User: The surface this binder covers on uridine kinase from Legionellaceae is a mostly helical patch of leucines, edged by charged side chains and loops. The binder is a 76-residue minibinder.

Target: MVIAMAILAVCGPIGSDYKAFSEQCYSLLNKKRTTLIDGSAYNSIDSLLAAIESAQGDIIVFGSDIFLDEKLRAKFDVKVFLELDSDLCLSNYLKLSASSTAFNLEKQLDNYLSQIKPLNEKIRVSSRFAALRRPQTSSNDVLIDLLINAEEKTLKECQTPPDSLPRDMFWQPASVDKQTSTKDKTPSDKYTNPKNIN

Starting binder: SAYRDLRPTVSFADDELLRRVARGDEDAFREFLDEHERGARRKYGDELTPAEYESYYRQLADDFREILAESRRARR

Backbone model:
């Protein structure tokens, strides 16, 4: 028997707050039993896979491009996508460039249009793989609370006979493939909650 | 279902409009902000309050004003 380890994957377009979101989740967990992995620190999919496979305990992996590859996606138990409109991604990208030495707006815009924007379009298509999406207009707190409670529930279930964690964790309001809509035996949001899960 | 949120992202300025903004064209900047606001209203409709629309629009406008000011400083 293999004890299931919870792997939370957090993705969003370049310019979104997927790193800060992941760090916030990590700060609320037992750091001795949770590993935070920055996907951008790895030069290849294989090296990121190796890091995920060797980590102990629960894992939070974040990155803008981690939903593009099927091998990576197969490792993730919960996939979250943080939405952000393209104009805001552009402004965030340019603001970071403006804080560096030798800022050249026209050059940074050309790089964005030629490299970042096309990549972000692919990244947004990859949001179709996410079980949970956070609209840019939604607060992080509700989703983070849902994720933290689900992580604790998964750990308890690994130590007891299996009872399913609800698959349909949602934002408020939420939607995802696998289905959703709402959890009929729980409130209007499918798995949002032990009390109001999700 | 999972993919109901496939509405187009809010980005309605074409690349050339943005290049004009980067060059300091004030009419282009006004057009860019107007296109952003129109796109947001099409995407979000009644989902946002007037205050939320103002905040959404103002975030972009303030960010770009600062970006443009930093660009002018860097050219000196």
């Amino acid at each position: 028997m293999v004890i299931a380890m919870a792997i939370l994957a957090v993705c969003g377009p370049i310019g979104s707050d997927y790193k800060a979101f992941s760090e916030q989740c990590y700060s609320l967990l037992n750091k001795k039993r949770t590993t935070l992995i920055d996907g951008s620190a790895y030069n290849s999919i294989d090296s990121l896979l190796a890091a995920i496979e060797s980590a102990q305990g629960d894992i939070i992996v974040f990155g803008s491009d981690i939903f593009l590859d099927e091998k990576l996606r197969a490792k993730f138990d919960v996939k979250v996508f943080l939405e952000l409109d393209s104009d805001l991604c552009l402004s965030n990208y340019l603001k970071l460039s403006a804080s560096s030495t030798a800022f050249n707006l026209e050059k940074q815009l050309d790089n964005y249009l030629s490299q970042i924007k096309p990549l972000n379009e692919k990244i947004r298509v990859s949001s179709r793989f996410a079980a949970l999406r956070r609209p840019q207009t939604s607060s992080n707190d509700v989703l983070i609370d849902l994720l933290i409670n689900a992580e604790e529930k998964t750990l308890k279930e690994c130590q007891t006979p299996p009872d399913s964690l609800p698959r349909d964790m949602f934002w408020q309001p939420a939607s995802v493939d696998k289905q959703t809509s709402t959890k009929d035996k729980t409130p209007s949001d499918k798995y949002t909650n032990p009390k109001n899960i999700n | 279902s999972a993919y109901r949120d496939l509405r187009p992202t809010v980005s309605f300025a074409d690349d050339e409009l943005l290049r004009r903004v980067a060059r300091g064209d004030e009419d282009a900047f006004r057009e860019f902000l107007d296109e952003h606001e129109r796109g947001a209203r099409r995407k979000y409709g009644d989902e946002l309050t007037p205050a939320e629309y103002e905040s959404y629009y103002r975030q972009l406008a303030d960010d770009f004003r600062e970006i443009l000011a930093e660009s002018r400083r860097a050219r000196r």

How do they meet?

Advisor: Binder helices 1 and 3 cover the target's Leu88, Leu90, Leu94, Leu105 and Leu109, while helix 2 faces its Asp85 and Asp87. Residues named here up to position 76 are the binder's, and higher ones the target's. All structures and outcomes are computed predictions, not measurements.

User: Each trial mutates the best design so far, the parent. What does p.Ala2Val + p.Leu18His do?

Advisor: It is predicted to diminish binding sharply. In the parent, Ala2 in the opening loop touches target Asp177, and Leu18 in helix 1 rests on Leu90 and Leu109. The variant has no reliable pose. Polar histidine may suit those leucines poorly.

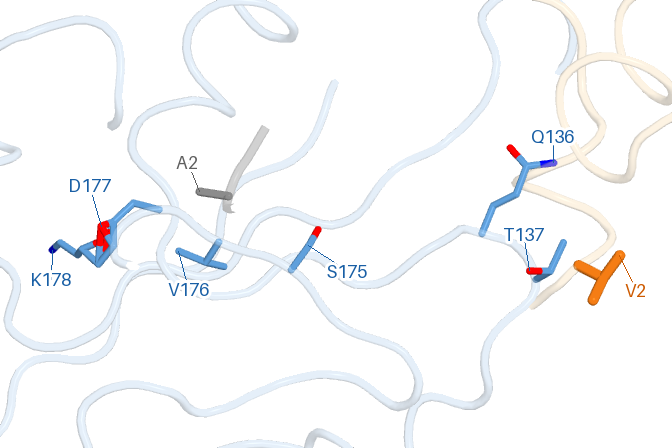
p.Ala2Val overlaid on the parent's pose near target Asp177, with old side chains gray, new ones orange and target residues blue. Each close-up shows one of several predicted models, with close polar atoms joined by dashes; the text follows the consensus of the predictions, so the two can differ.

User: What about p.Gln59Glu + p.Ser71Gln, in helix 3?

Advisor: Predicted binding is greatly diminished. Gln59 lay against target Leu88 and Ser71 against Leu105, but the variant cannot be placed confidently. Either the new charge or the longer side chain could be responsible.

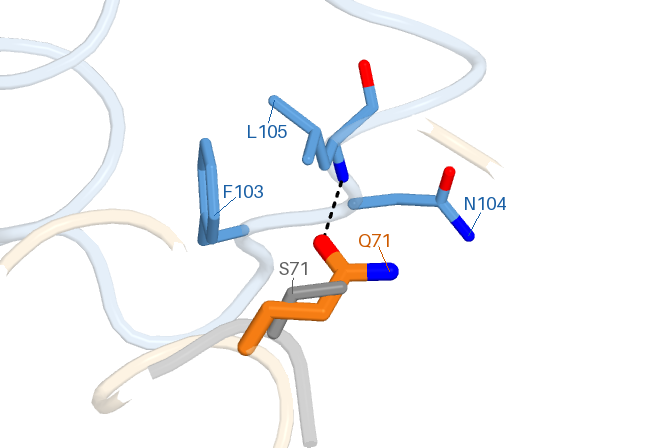
p.Ser71Gln near target Phe103 and Leu105.

User: And p.Ala2Val + p.Ser11His, in the opening loop?

Advisor: Binding is predicted to stay level, so the parent remains. Val2 grazes target Arg133, and His11 loses serine's faint contact with Ser86 and Asp87. Tolerance of Val2 here points to His18 as the earlier problem.

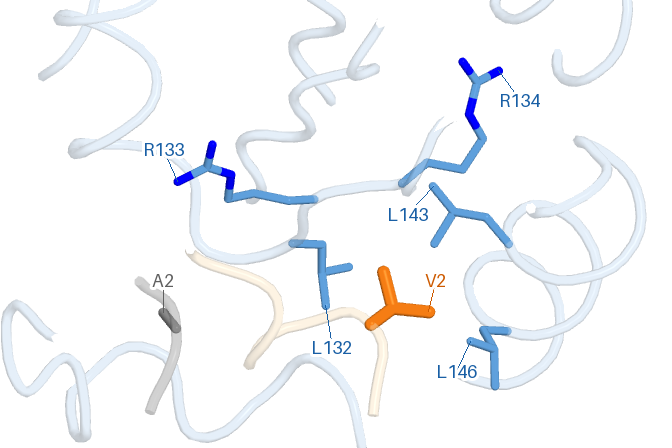
p.Ala2Val near target Arg133, with the old binder overlaid on the new pose.

User: How does p.Thr9His + p.Asp63Asn fare?

Advisor: The pair is predicted to boost binding and becomes the parent. In the loop, His9 gives up threonine's hydrogen bonds to target Asp85 and Ser86 but still touches Arg124. In helix 3, Asn63 trades a salt bridge with Lys95 for hydrogen bonds to Ser91, Asn92 and Lys95. An amide both donates and accepts, which may suit this polar spot, though neither mutation is tested alone.

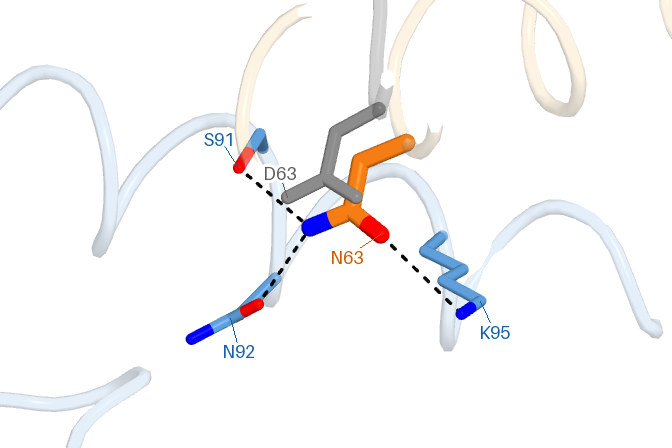
p.Asp63Asn beside target Ser91, Asn92 and Lys95.

User: What of p.Ser11Lys + p.Phe12Asp, in the opening loop?

Advisor: Predicted binding holds steady, and the parent stays. Ser11 hydrogen-bonded to target Asp87 and Phe12 leaned on it. Neither replacement makes a lasting contact, suggesting those interactions are dispensable.

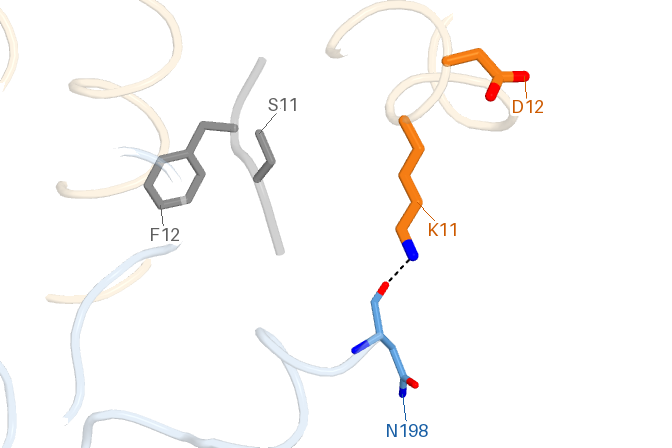
p.Ser11Lys + p.Phe12Asp with target Asn198, the old binder overlaid on the new pose.

User: And p.Glu66Asn + p.Ile67Lys, in helix 3?

Advisor: These are predicted to diminish binding severely, leaving no dependable pose. Glu66 paired with target Lys95, while Ile67 nestled among Ser91, Leu94, Lys95, Phe103 and Leu105. Lysine there would plausibly bury a positive charge beside another.

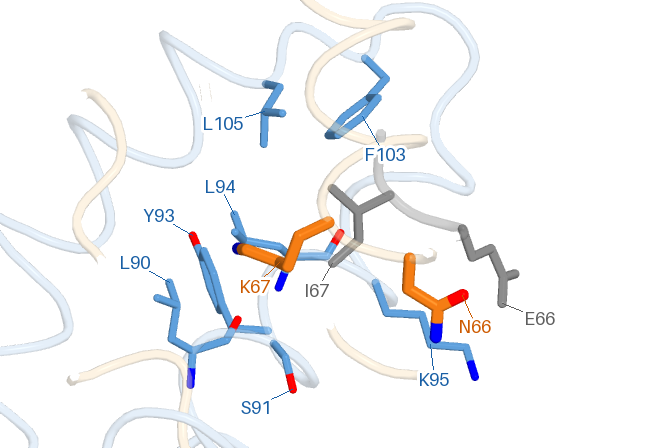
p.Glu66Asn + p.Ile67Lys overlaid on the parent's pose near target Leu94, Lys95 and Leu105.

User: What happens with p.His36Tyr + p.Ala40Met, in helix 2?

Advisor: They are predicted to boost binding, making this the new parent. Tyr36 lies against target Asp87, replacing histidine's hydrogen bond, and Met40 brushes Asp85 and Gln136, where alanine had no stable contact. The pose shifts, and binder Arg75 gains a salt bridge to Glu106. Larger side chains may fill this edge better, but their contributions cannot be separated.

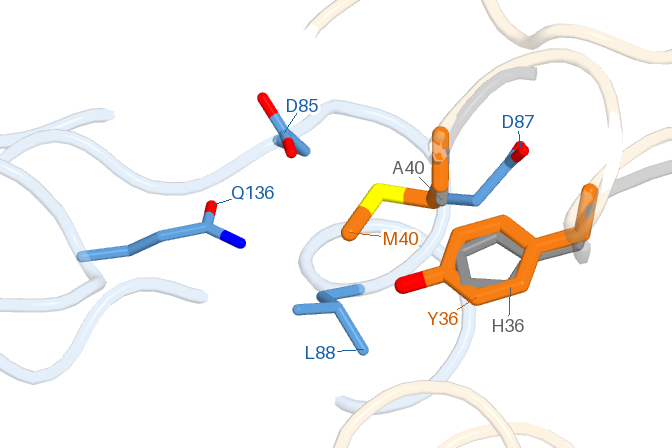
p.His36Tyr + p.Ala40Met near target Asp85, Asp87 and Gln136.

User: What does p.Glu47Arg + p.Ile67Pro do?

Advisor: It leaves predicted binding about the same and is not kept. Arg47, in the loop after helix 2, loses glutamate's contact with target Lys195. Pro67 retains Leu94 and Lys95, exchanging Ser91 and Leu105 for Ala98 and Phe103. Proline usually strains helices, but its nonpolar ring may suit this patch.

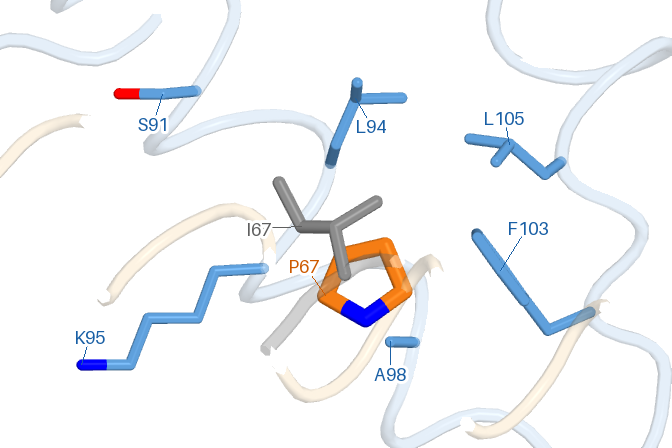
p.Ile67Pro among target Leu94, Lys95, Ala98 and Phe103.

User: And shortening helix 3 side chains with p.Gln59Asn + p.Glu66Asp?

Advisor: No real change in binding is predicted, so the parent stands. Asn59 only skims target Leu88, which glutamine lay against, while Asp66 preserves the salt bridge to Lys95.

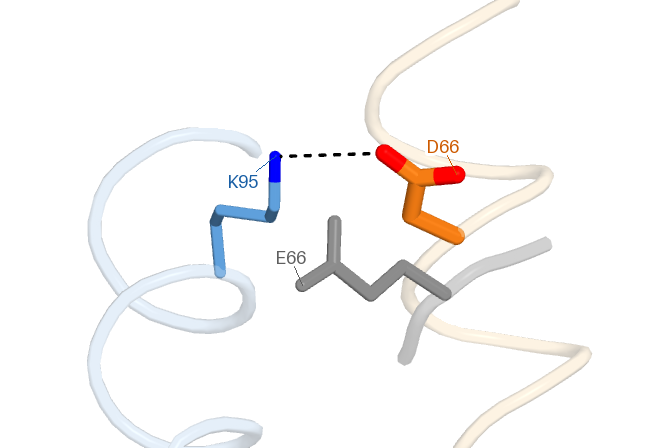
p.Glu66Asp beside target Lys95.

User: How about p.Leu60Thr + p.Leu68Glu, also in helix 3?

Advisor: The prediction is strongly diminished binding. Thr60 keeps target Leu88 but loses Asp87, and Glu68 loses leucine's light touch on Leu105. Elsewhere, binder Leu18 leaves Leu109 and Arg19 loses its salt bridge to Asp110. Removing these leucines may weaken the interface or the binder's own core.

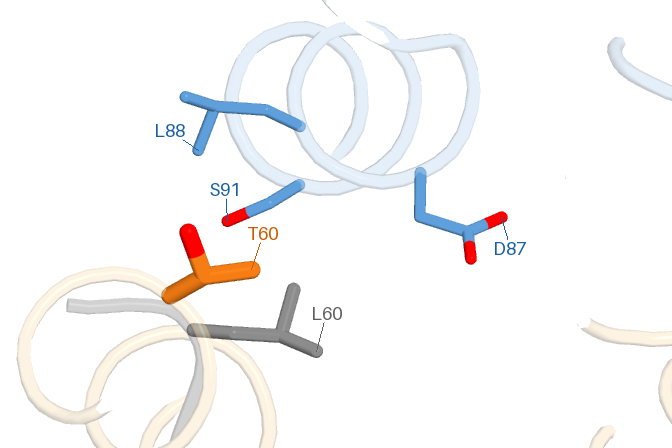
p.Leu60Thr near target Asp87, Leu88 and Ser91.

User: What about p.Arg7Asp + p.Val10Pro, in the opening loop?

Advisor: Binding is predicted to be essentially unchanged, and neither mutation is retained. Asp7 drops arginine's marginal contact with target Arg133. Pro10 grazes Ser86, whereas valine touched Lys117. This loop appears forgiving.

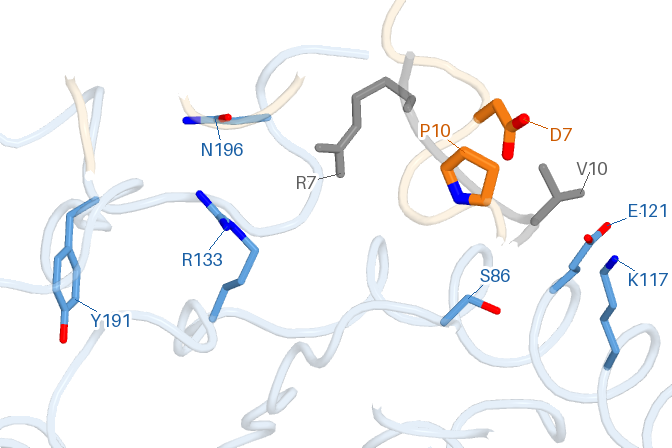
p.Arg7Asp + p.Val10Pro near target Ser86, Lys117 and Arg133.

User: And p.Lys43Arg + p.Leu68Tyr?

Advisor: Predicted binding is similar, so the parent continues. In helix 2, Arg43 loses lysine's salt bridge to target Asp85, and neighboring Tyr44 loses its hydrogen bond there. In helix 3, Tyr68 meets Leu105 more fully than leucine did, perhaps compensating.

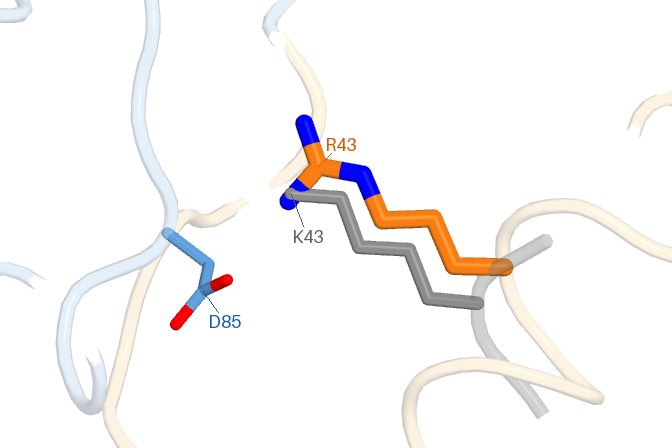
p.Lys43Arg near target Asp85.

User: What comes of p.Tyr56Lys + p.Phe64Leu, in helix 3?

Advisor: This pair is predicted to diminish binding drastically. Lys56 keeps tyrosine's hydrogen bond to the backbone of target Gln136 but loses Leu88 and Thr137. Phe64 covered Leu90, Ser91 and Leu94, whereas Leu64 merely brushes Ser91. Lost aromatic packing is a likely cause, at either position or both.

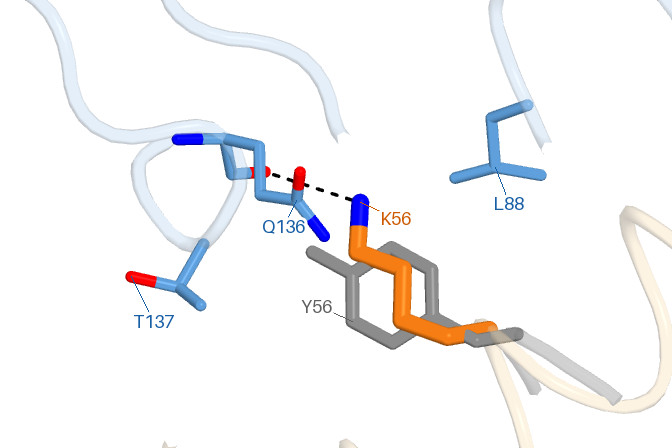
p.Tyr56Lys near target Leu88, Gln136 and Thr137.

User: And p.Tyr56Asn + p.Ile67Tyr, in the same helix?

Advisor: Diminished binding is predicted. Asn56 holds none of tyrosine's contacts. Tyr67 keeps isoleucine's partners, adds target Ala98 and hydrogen-bonds to the backbone of Ser91 and Lys95. Both pairs that remove Tyr56 fare worse, suggesting its ring matters, although Tyr67 could also contribute here.

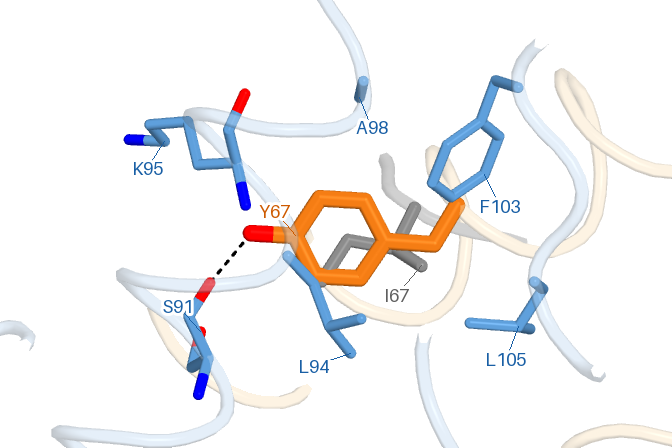
p.Ile67Tyr among target Ser91, Leu94, Lys95 and Leu105.

User: What does p.Gln59Glu + p.Glu66Ser do in helix 3?

Advisor: It has little predicted effect on binding and is set aside. Glu59 still lies on target Leu88, while Ser66 gives up the Lys95 salt bridge. This casts suspicion on Gln71 and Lys67 in the earlier losses, though the parents differed.

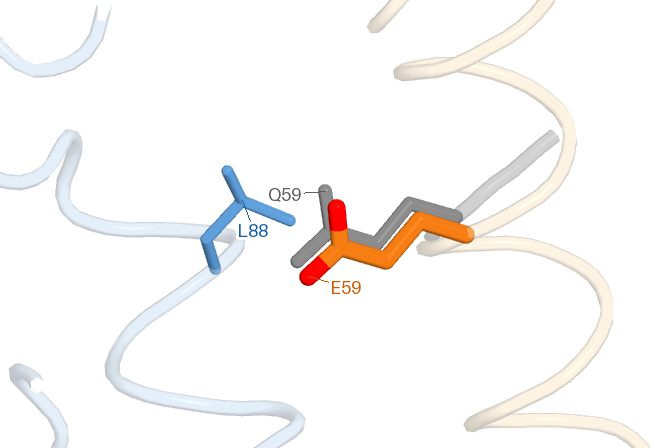
p.Gln59Glu beside target Leu88.

User: How does p.His9Ala + p.Ser71Ala compare?

Advisor: Predicted binding matches the parent's, and the parent stays. In the loop, Ala9 touches target Arg124, which histidine only skimmed. In helix 3, Ala71 sits on Leu105 as serine did, consistent with that position preferring something small.

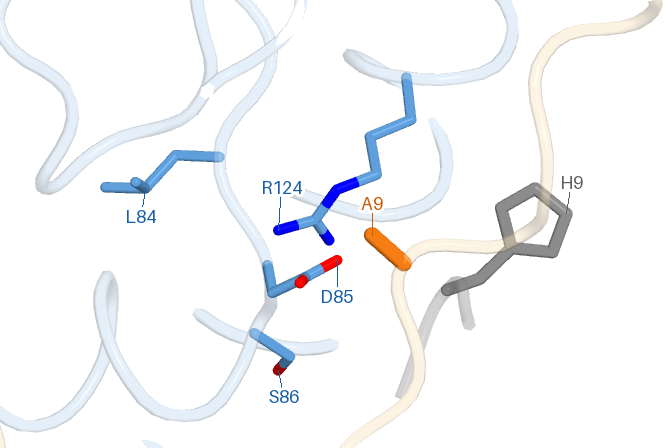
p.His9Ala near target Ser86 and Arg124, with the old binder overlaid on the new pose.

User: And p.His9Thr + p.Leu68Phe?

Advisor: Binding is expected to remain comparable, so the parent is retained. Thr9 restores the loop's hydrogen bonds to target Asp85 and Ser86, and Phe68 in helix 3 settles more fully on Leu105. Position 9 seems permissive, hinting that Asn63 drove the earlier gain.

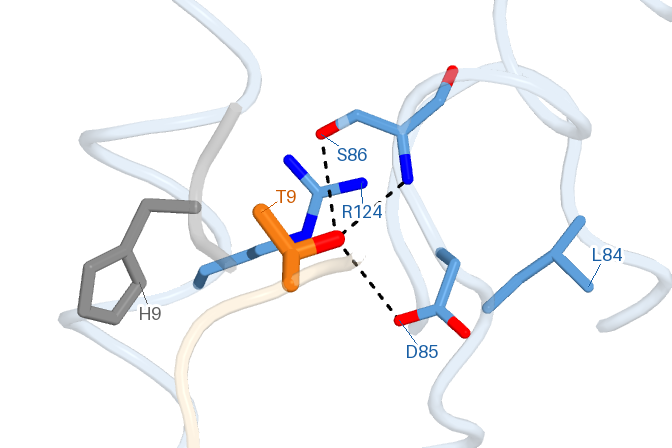
p.His9Thr near target Asp85 and Ser86, with the old binder overlaid on the new pose.

User: Which design is best overall?

Advisor: The one carrying p.Thr9His + p.His36Tyr + p.Ala40Met + p.Asp63Asn, which together are predicted to boost binding greatly over the start, with a confidently modelled interface.

Final binder: SAYRDLRPHVSFADDELLRRVARGDEDAFREFLDEYERGMRRKYGDELTPAEYESYYRQLADNFREILAESRRARR

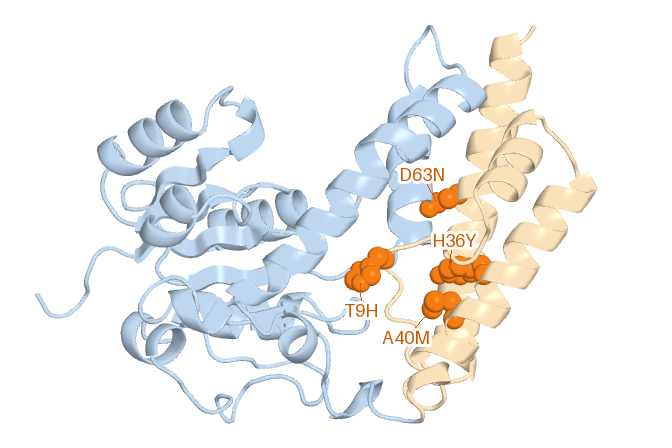
The final complex, with the target pale blue, the binder pale orange and side chains differing from the start as orange spheres.

User: What does this target want from a binder?

Advisor: The predictions favor nonpolar cover for its leucines: binder Leu18 on Leu90 and Leu109, Tyr56 and Leu60 on Leu88, Phe64 on Leu90 and Leu94, and a nonpolar residue at 67 by Leu94. They also favor an amide at 63 facing Ser91 and Lys95, the Tyr36 and Met40 pairing near Asp87 and Asp85, and a small residue at 71. The opening loop and positions 59 and 66 appear tolerant.

They disfavor histidine at 18, charge at 67 or 68, and smaller or more polar replacements at 56, 60 and 64. Because the mutations came in pairs, these preferences remain inferences.